Biochemist: The target is an MmcQ/YjbR family DNA-binding protein from Planctomycetota: MANDRKYARAEKTLREYALSYPETVEEFPWEHSAFKVNGKIFLSLVRQKGMLRLSVKLPVSNTYALSLPFASPTGYGLGKSGWVTAQFDAGMDVPVEMIKEWVDESFRAVAPKRVVALLEGKEGDDQPGNRQRGRKATTKSHRA

The starting nanobody, numbered sequentially along its chain, is: EVQLVESGGGLVQAGGSLRLSCVASGITSPSILMAWYRQPPGNERDWVATIWRKFLIYADSVKGRFTVSRDNAKNTLYLQMNSLEPEDTATYYCWDADNKIWGQGTLVTVSS

In silico complex, binder last:
Amino acid sequence: MANDRKYARAEKTLREYALSYPETVEEFPWEHSAFKVNGKIFLSLVRQKGMLRLSVKLPVSNTYALSLPFASPTGYGLGKSGWVTAQFDAGMDVPVEMIKEWVDESFRAVAPKRVVALLEGKEGDDQPGNRQRGRKATTKSHRA
Amino acid sequence: EVQLVESGGGLVQAGGSLRLSCVASGITSPSILMAWYRQPPGNERDWVATIWRKFLIYADSVKGRFTVSRDNAKNTLYLQMNSLEPEDTATYYCWDADNKIWGQGTLVTVSS
Repeated sequence: MANDRKYARAEKTLREYALSYPETVEEFPWEHSAFKVNGKIFLSLVRQKGMLRLSVKLPVSNTYALSLPFASPTGYGLGKSGWVTAQFDAGMDVPVEMIKEWVDESFRAVAPKRVVALLEGKEGDDQPGNRQRGRKATTKSHRA
Repeated sequence: EVQLVESGGGLVQAGGSLRLSCVASGITSPSILMAWYRQPPGNERDWVATIWRKFLIYADSVKGRFTVSRDNAKNTLYLQMNSLEPEDTATYYCWDADNKIWGQGTLVTVSS
């Protein structure tokens, strides 16, 4: 099905993006992808026939995310902690570039400060995790 | 008080184009998330498109035909509707997520 290919591509892109973050481990509880840092999940990703579902921790963006038709508070009480679940089905397009920003916010909320510091020096670019452009440098064009 | 006023609706033949505007008044800074919804006659209100900062998100039924944009200097959200079809006939509403308010709507009728 065309929707299955669309969601498979979105899943692949988001998996590769999450794995680009430092110290990230992917685990597969019940055939779901759970992306963890320091033993804590920052992205849960599930693809099934005709559907893609993901969950992320959004301490800053959760109220805006919850205004979107595909987003809802994550179950099991996690929504009170800022967790948001997005579900795409019925041929909805996945806004992958926006979801990448959600993954970044979630990673920064979940990871130890030591690990987040590896992302310091954030510079505008399409690079995953922003770390590659964010390293401290002596040139003014890239560091301030 | 914050108010949203839609305009630009009207009657258009299938295949035609319209540009809707939603002017926000009573705000001091651009809202982070705004959206368009539509309510076909006798039906529930359906999501059409969202602009969240730089991100543009569309319902599958309008993708490729509709474009959402905004002009922050004018506090105006736009919906450019191209290749209109009779099933696009609806009252179109602007939504501001920051202020949690709706506009009063503008009617779009697509004939033949």

Structural biologist: All structures and binding effects here are computed predictions, with no experimental measurements behind them.

Biochemist: The first step changes the binder's Arg53 to Ile, in CDR2. Can this variant out-bind the starting design?

Structural biologist: No, it is predicted to fall far short. Arg53 forms a salt bridge with Glu101, on a target helix, which uncharged isoleucine cannot do. That may contribute, but the variant has no reliable pose to inspect. The starting sequence remains the working design.

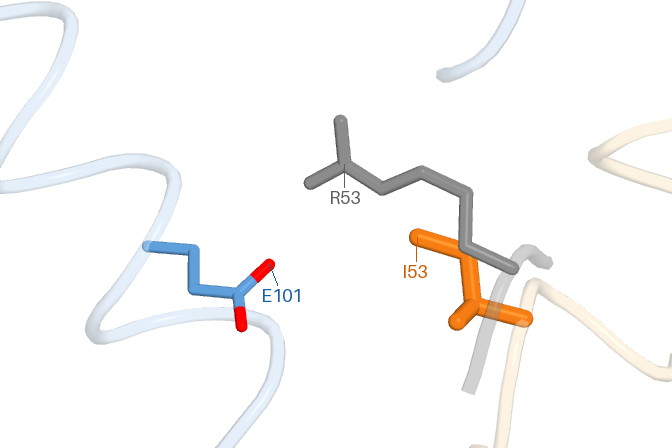
Arg53 to Ile beside target Glu101, with the old side chain gray, the new one orange and target residues blue. The close-ups each come from a single predicted structure, whose polar contacts are dashed; the description keeps to bonds found in a majority of the models.

Biochemist: Do Leu33 to Tyr in CDR1 and Ile57 to Met in CDR2 together compromise binding?

Structural biologist: Yes, severely, by prediction. Leu33 rests against the target's Tyr64 and Leu68, and Ile57 against its Pro95 and Met98. A bulky ring and a flexible chain might fit these nonpolar surfaces poorly, but the variant's placement is uncertain and neither change is tested alone. Both are dropped.

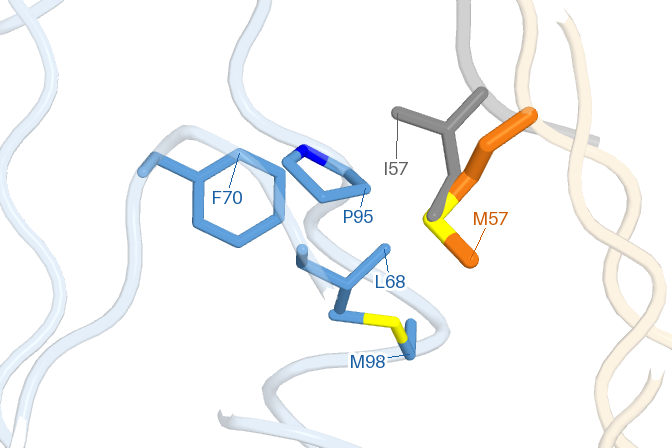
Ile57 to Met, with target Leu68, Phe70, Pro95 and Met98.

Biochemist: How does Trp52 to Tyr, in CDR2, alter the interaction with the target?

Structural biologist: The predicted interaction is enhanced. Tryptophan spreads across the target's Ser61, Tyr64, Ala65, Leu68, Met98 and Trp102. Tyrosine keeps the packing with Tyr64 and Met98 and adds a hydrogen bond to Ser61, so a smaller ring with a polar tip may suit this site better. The gain comes even though the binder's Arg53 loses its salt bridge to Glu101. Tyr52 enters the working design.

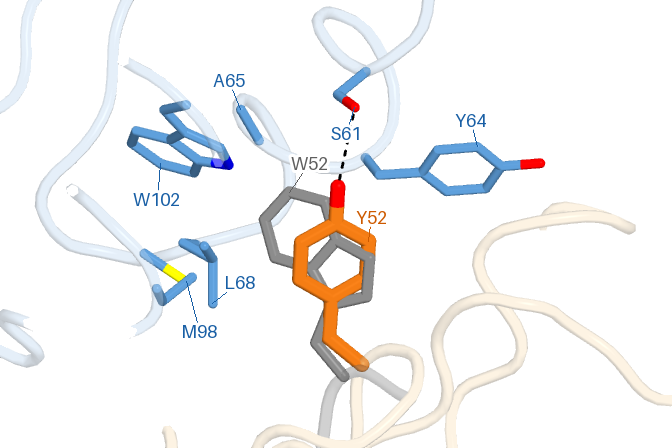
Trp52 to Tyr among target Ser61, Tyr64, Ala65, Leu68, Met98 and Trp102.

Biochemist: Would Tyr52 to Leu disrupt binding?

Structural biologist: Yes, modelled binding is weaker. Leucine only grazes the target's Tyr64, Leu68 and Met98, and has no hydroxyl to offer Ser61. Being hydrophobic is apparently not enough without the reach and flat face of the ring. Tyr52 stays.

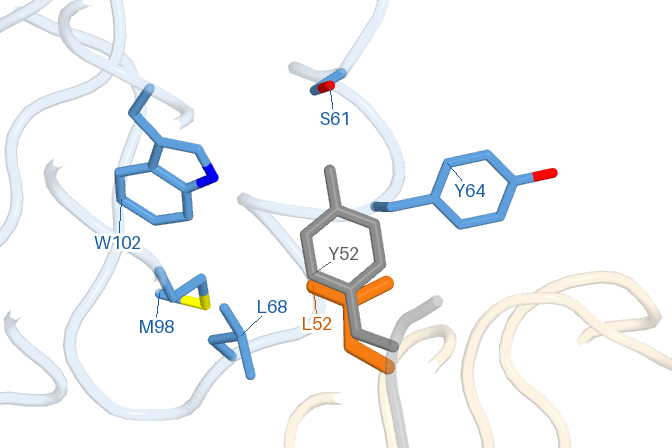
Tyr52 to Leu, with target Ser61, Tyr64, Leu68 and Met98.

Biochemist: Is Phe55 to Ile, also in CDR2, predicted to improve on the working design?

Structural biologist: No, it is a large step backward. Phe55 lies against Glu97, Met98 and Glu101 of a target helix, whereas isoleucine no longer packs against Glu101. The binder's Lys54 also loses its salt bridge to Glu101, and Tyr52 its packing with target Tyr64. I infer that the phenyl ring helps seat the whole loop, and it is retained.

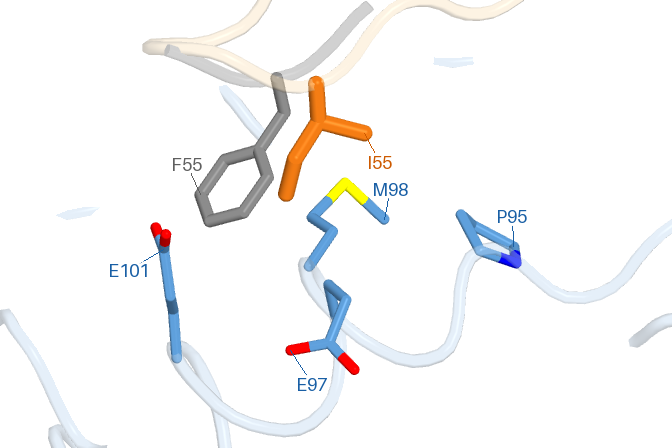
Phe55 to Ile, with target Pro95, Glu97, Met98 and Glu101.

Biochemist: Is binding lost with Tyr52 to His?

Structural biologist: Yes, predicted binding declines sharply, and no trustworthy pose emerges. Histidine is aromatic, but shorter and more polar than tyrosine, so it may neither reach the target's Ser61 nor cover Tyr64 and Met98 as well. The working design keeps tyrosine.

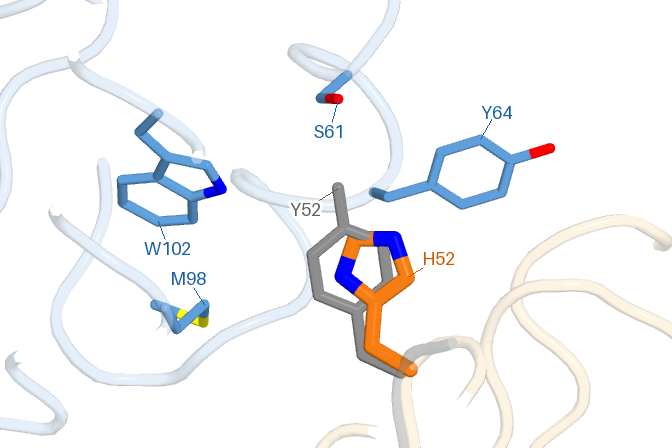
Tyr52 to His, laid onto the earlier design's pose, with target Ser61, Tyr64, Met98 and Trp102.

Biochemist: Can a variant with Asp98 to Val, in CDR3, out-bind the working design?

Structural biologist: No, it falls short in the prediction. The binder's Asp98 both packs against the target's Tyr64 and hydrogen-bonds to it. Valine preserves the packing but cannot accept a hydrogen bond, and the binder's Tyr52 loses its own packing with Tyr64. That target tyrosine seems to want a polar partner as well as nonpolar neighbors, so Asp98 stays.

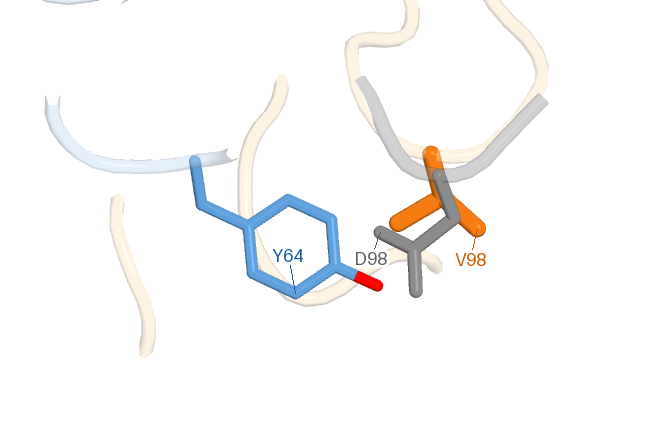
Asp98 to Val beside target Tyr64.

Biochemist: Do Arg53 to Lys and Ile57 to Leu together compromise binding?

Structural biologist: No, they are a predicted improvement. Arg53 by now only brushes the target's Ser61, whereas Lys53 forms a salt bridge with Glu101. At position 57, the packing shifts from target Pro95 and Met98 to Leu68, Phe70 and Pro95, a nonpolar patch formed by loops. Restored charge pairing and leucine's different branching could each help, and I cannot divide the credit. Both join Tyr52 in the working design.

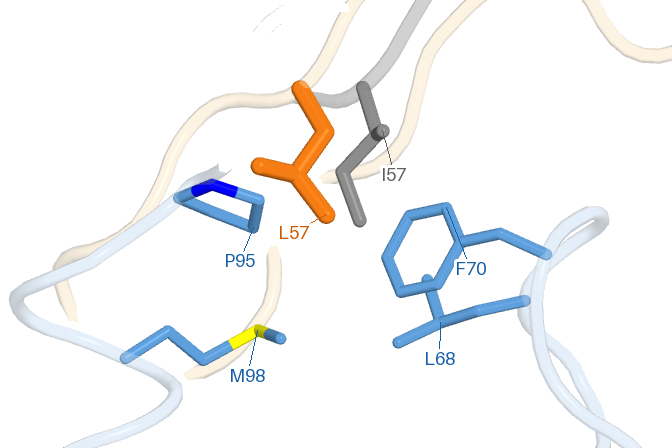
Ile57 to Leu among target Leu68, Phe70, Pro95 and Met98.

Biochemist: What does Leu57 to Ser do to the interaction?

Structural biologist: It greatly diminishes the computed interaction, leaving the binder without a dependable placement. Serine is small and polar, so it probably cannot cover the target's Leu68, Phe70 and Pro95 as leucine does. Leu57 is kept.

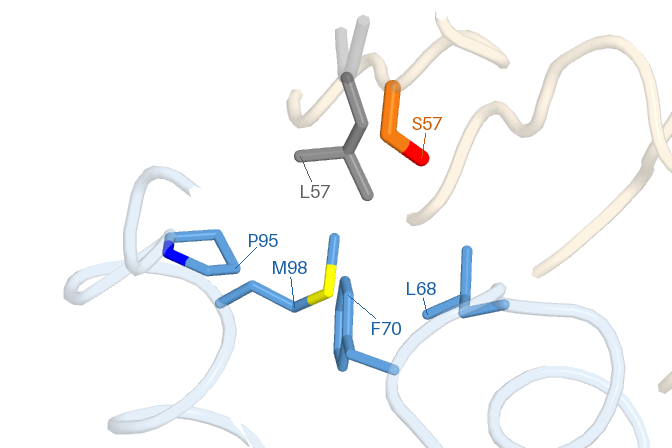
Leu57 to Ser, with target Leu68, Phe70, Pro95 and Met98.

Biochemist: Would Thr50 to Ala, in CDR2, disrupt binding?

Structural biologist: No, predicted binding looks about the same. Threonine packs against the target's Leu68, which alanine hardly reaches. Meanwhile the binder's Tyr52 regains the hydrogen bond to Ser61, absent in the current working design, and Leu57 trades Phe70 for Met98. These adjustments may offset the smaller side chain. With no clear gain, Thr50 stays.

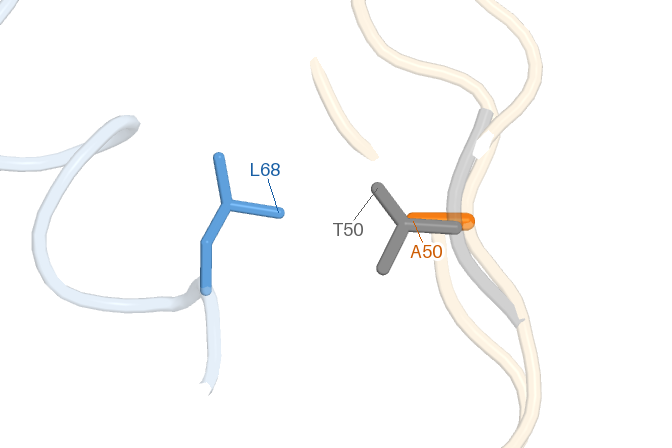
Thr50 to Ala beside target Leu68.

Biochemist: Is Lys53 to Tyr expected to be an improvement?

Structural biologist: No, the prediction is a step backward. The salt bridge to the target's Glu101 gives way to a glancing contact, presumably because a neutral ring cannot replace the positive charge. The binder's framework Asp60 also comes close to target Asp93, a potentially repulsive pairing. Lys53 remains.

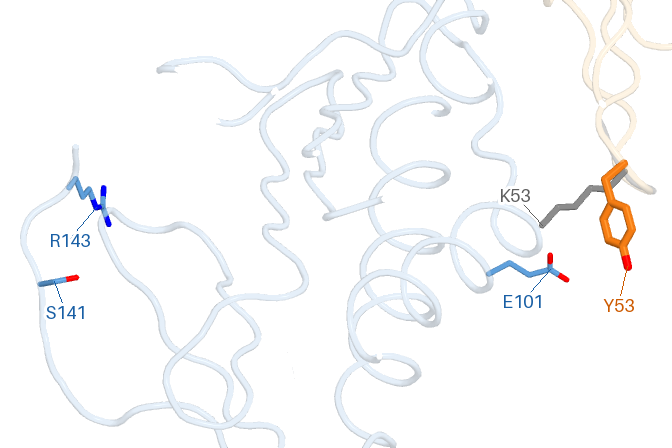
Lys53 to Tyr, with target Glu101, Ser141 and Arg143.

Biochemist: Is binding lost with Lys53 to Leu plus Trp95 to Tyr in CDR3?

Structural biologist: Yes, modelled binding declines. Leu53 gives up the salt bridge to Glu101 and finds no stable partner on the target. The binder's residue 95 only skims target Ser67, whichever ring it carries. The lost charge is the more visible explanation, though the pair does not isolate it. Neither change is kept.

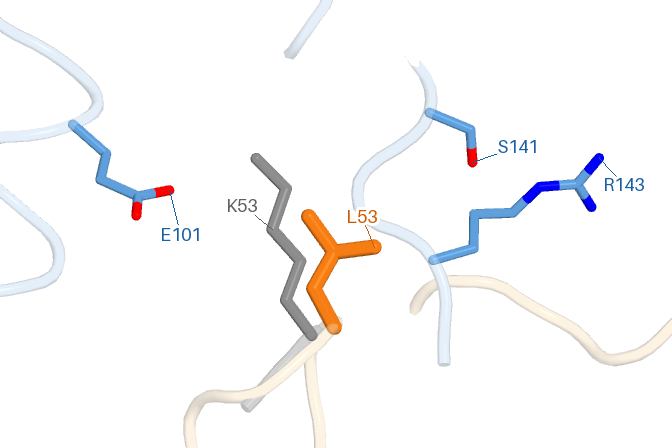
Lys53 to Leu, with target Glu101, Ser141 and Arg143.

Biochemist: Can a variant with Lys53 to Asp and Lys54 to Tyr out-bind the working design?

Structural biologist: No, it is predicted to fall far short. Each lysine pairs with the target's Glu101, while the replacements merely brush Thr138 near its C-terminus. The binder's framework Tyr37 also loses a hydrogen bond to the backbone of target Ser67. Turning this part of the loop from positive to negative plausibly makes it a poor neighbor for the glutamate. The lysines stay.

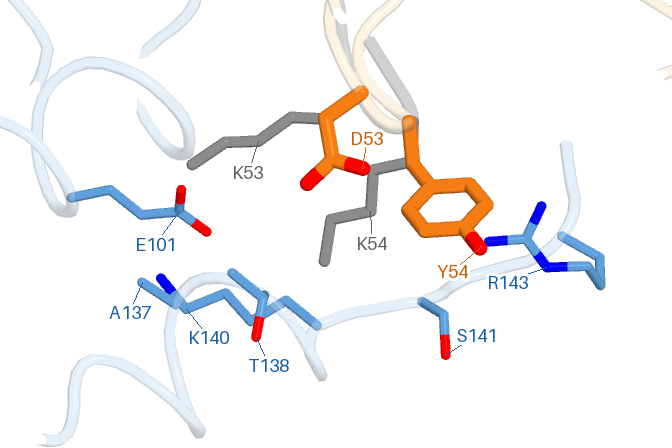
Lys53 to Asp and Lys54 to Tyr, with target Glu101, Thr138, Lys140 and Arg143.

Biochemist: Do Ile32 to Val in CDR1 and Leu57 to Phe compromise binding?

Structural biologist: No, the variant roughly matches the working design in the prediction. Valine still packs against the target's Tyr64, and phenylalanine adds Met98 to the Leu68, Phe70 and Pro95 patch. However, the binder's Tyr37 loses its hydrogen bond to Ser67, and Lys54 and framework Lys63 lose their salt bridges to Glu101 and Asp93, respectively. Broader packing may balance those losses. The working design is unchanged.

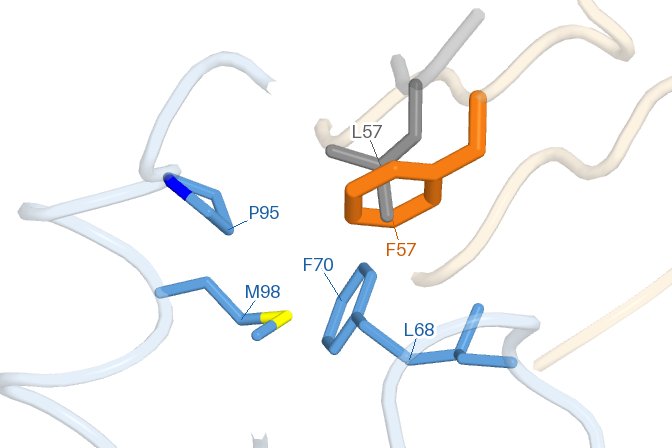
Leu57 to Phe among target Leu68, Phe70, Pro95 and Met98.

Biochemist: How do Tyr52 to Glu and Leu57 to Met alter the interaction?

Structural biologist: The predicted interaction is much diminished, and the pose is too uncertain to read. Glutamate would put a charge where a ring lies against the target's Tyr64 and Met98, which is likely costly. Methionine would replace leucine at the Leu68, Phe70 and Pro95 patch. It has now appeared in separate poor variants, but never alone, so its own effect is unknown. Both changes are dropped.

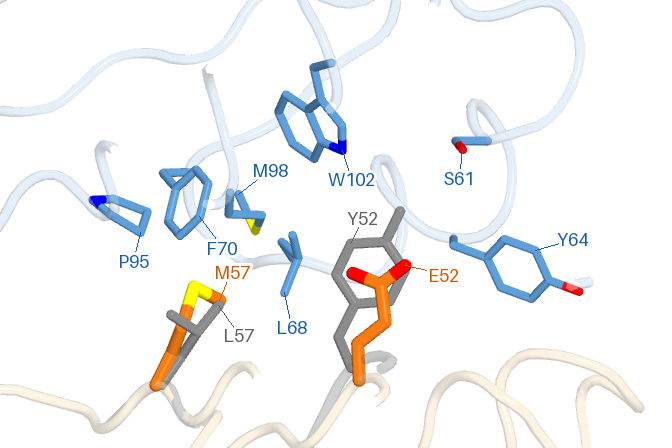
Tyr52 to Glu and Leu57 to Met, laid onto the earlier design's pose, with target Tyr64, Leu68, Phe70, Pro95 and Met98.

Biochemist: Would Ile32 to Gln with Leu33 to Thr disrupt binding?

Structural biologist: Yes, computed binding is badly disrupted. Gln32 still lies against the target's Tyr64, but Thr33 has only faint contact with Tyr64 and Ser67, where leucine packs against Tyr64 and Leu68. The binder's Asp98 also loses its hydrogen bond to Tyr64. Together, these more polar residues seem to loosen the hold around that ring. Ile32 and Leu33 remain.

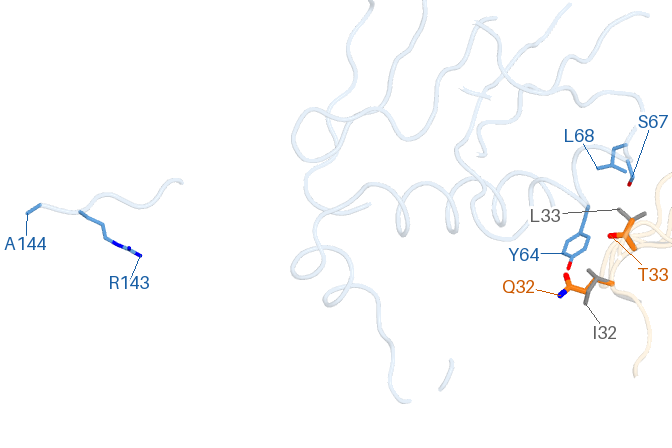
Ile32 to Gln and Leu33 to Thr, with target Tyr64, Ser67 and Leu68.

Biochemist: Are Leu33 to Asn and Lys53 to Leu together predicted to improve on the working design?

Structural biologist: No, they are a large step backward. Asn33 hydrogen-bonds to the target's Ser67 and the backbone of Tyr64, but gives up leucine's packing with Tyr64 and Leu68. Leu53 makes only marginal contact with Glu101, with no salt bridge, and the binder's Asp98 loses its hydrogen bond to Tyr64. The new polar contacts apparently cannot repay the combined losses, and neither change is carried forward.

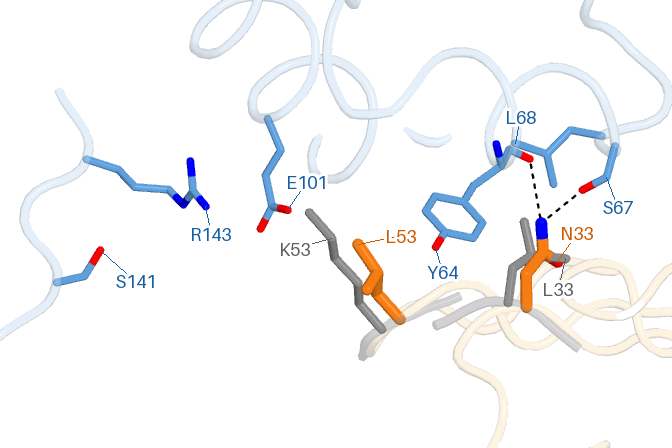
Leu33 to Asn and Lys53 to Leu, with target Tyr64, Ser67, Leu68 and Glu101.

Biochemist: Which design comes out best overall?

Structural biologist: The one carrying Trp52 to Tyr, Arg53 to Lys and Ile57 to Leu. It is predicted to bind far better than the start, with a confidently modelled interface. Its sequence is: EVQLVESGGGLVQAGGSLRLSCVASGITSPSILMAWYRQPPGNERDWVATIYKKFLLYADSVKGRFTVSRDNAKNTLYLQMNSLEPEDTATYYCWDADNKIWGQGTLVTVSS

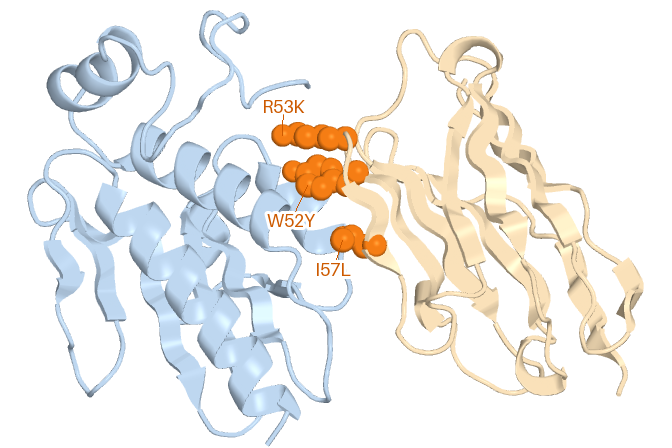
The final complex, with the target pale blue, the binder pale orange and the side chains that differ from the start as orange spheres.

Biochemist: So what does this target want from a binder?

Structural biologist: The predictions favor nonpolar packing supported by well-placed polar partners. In CDR2, they prefer tyrosine at 52 against the target's Tyr64 and Met98, phenylalanine at 55 along the helix bearing Glu97, Met98 and Glu101, and lysines at 53 and 54 facing Glu101. Position 57 suits a sizeable hydrophobe over Leu68, Phe70 and Pro95: leucine, or perhaps phenylalanine, which ties when paired with Val32.

Around target Tyr64, they favor aliphatic residues at binder positions 32 and 33, with Asp98 as a hydrogen-bond partner. The framework's Tyr37, Trp47 and Lys63 meet target Ser67, Pro69 and Asp93, respectively, though no step changes them. Position 50 tolerates alanine.

The predictions argue against leucine or histidine at 52, isoleucine at 55, serine at 57 and valine at 98. They also disfavor removing the positive charge near Glu101 and, judging from paired changes only, putting small polar residues at 33, even one that makes new hydrogen bonds.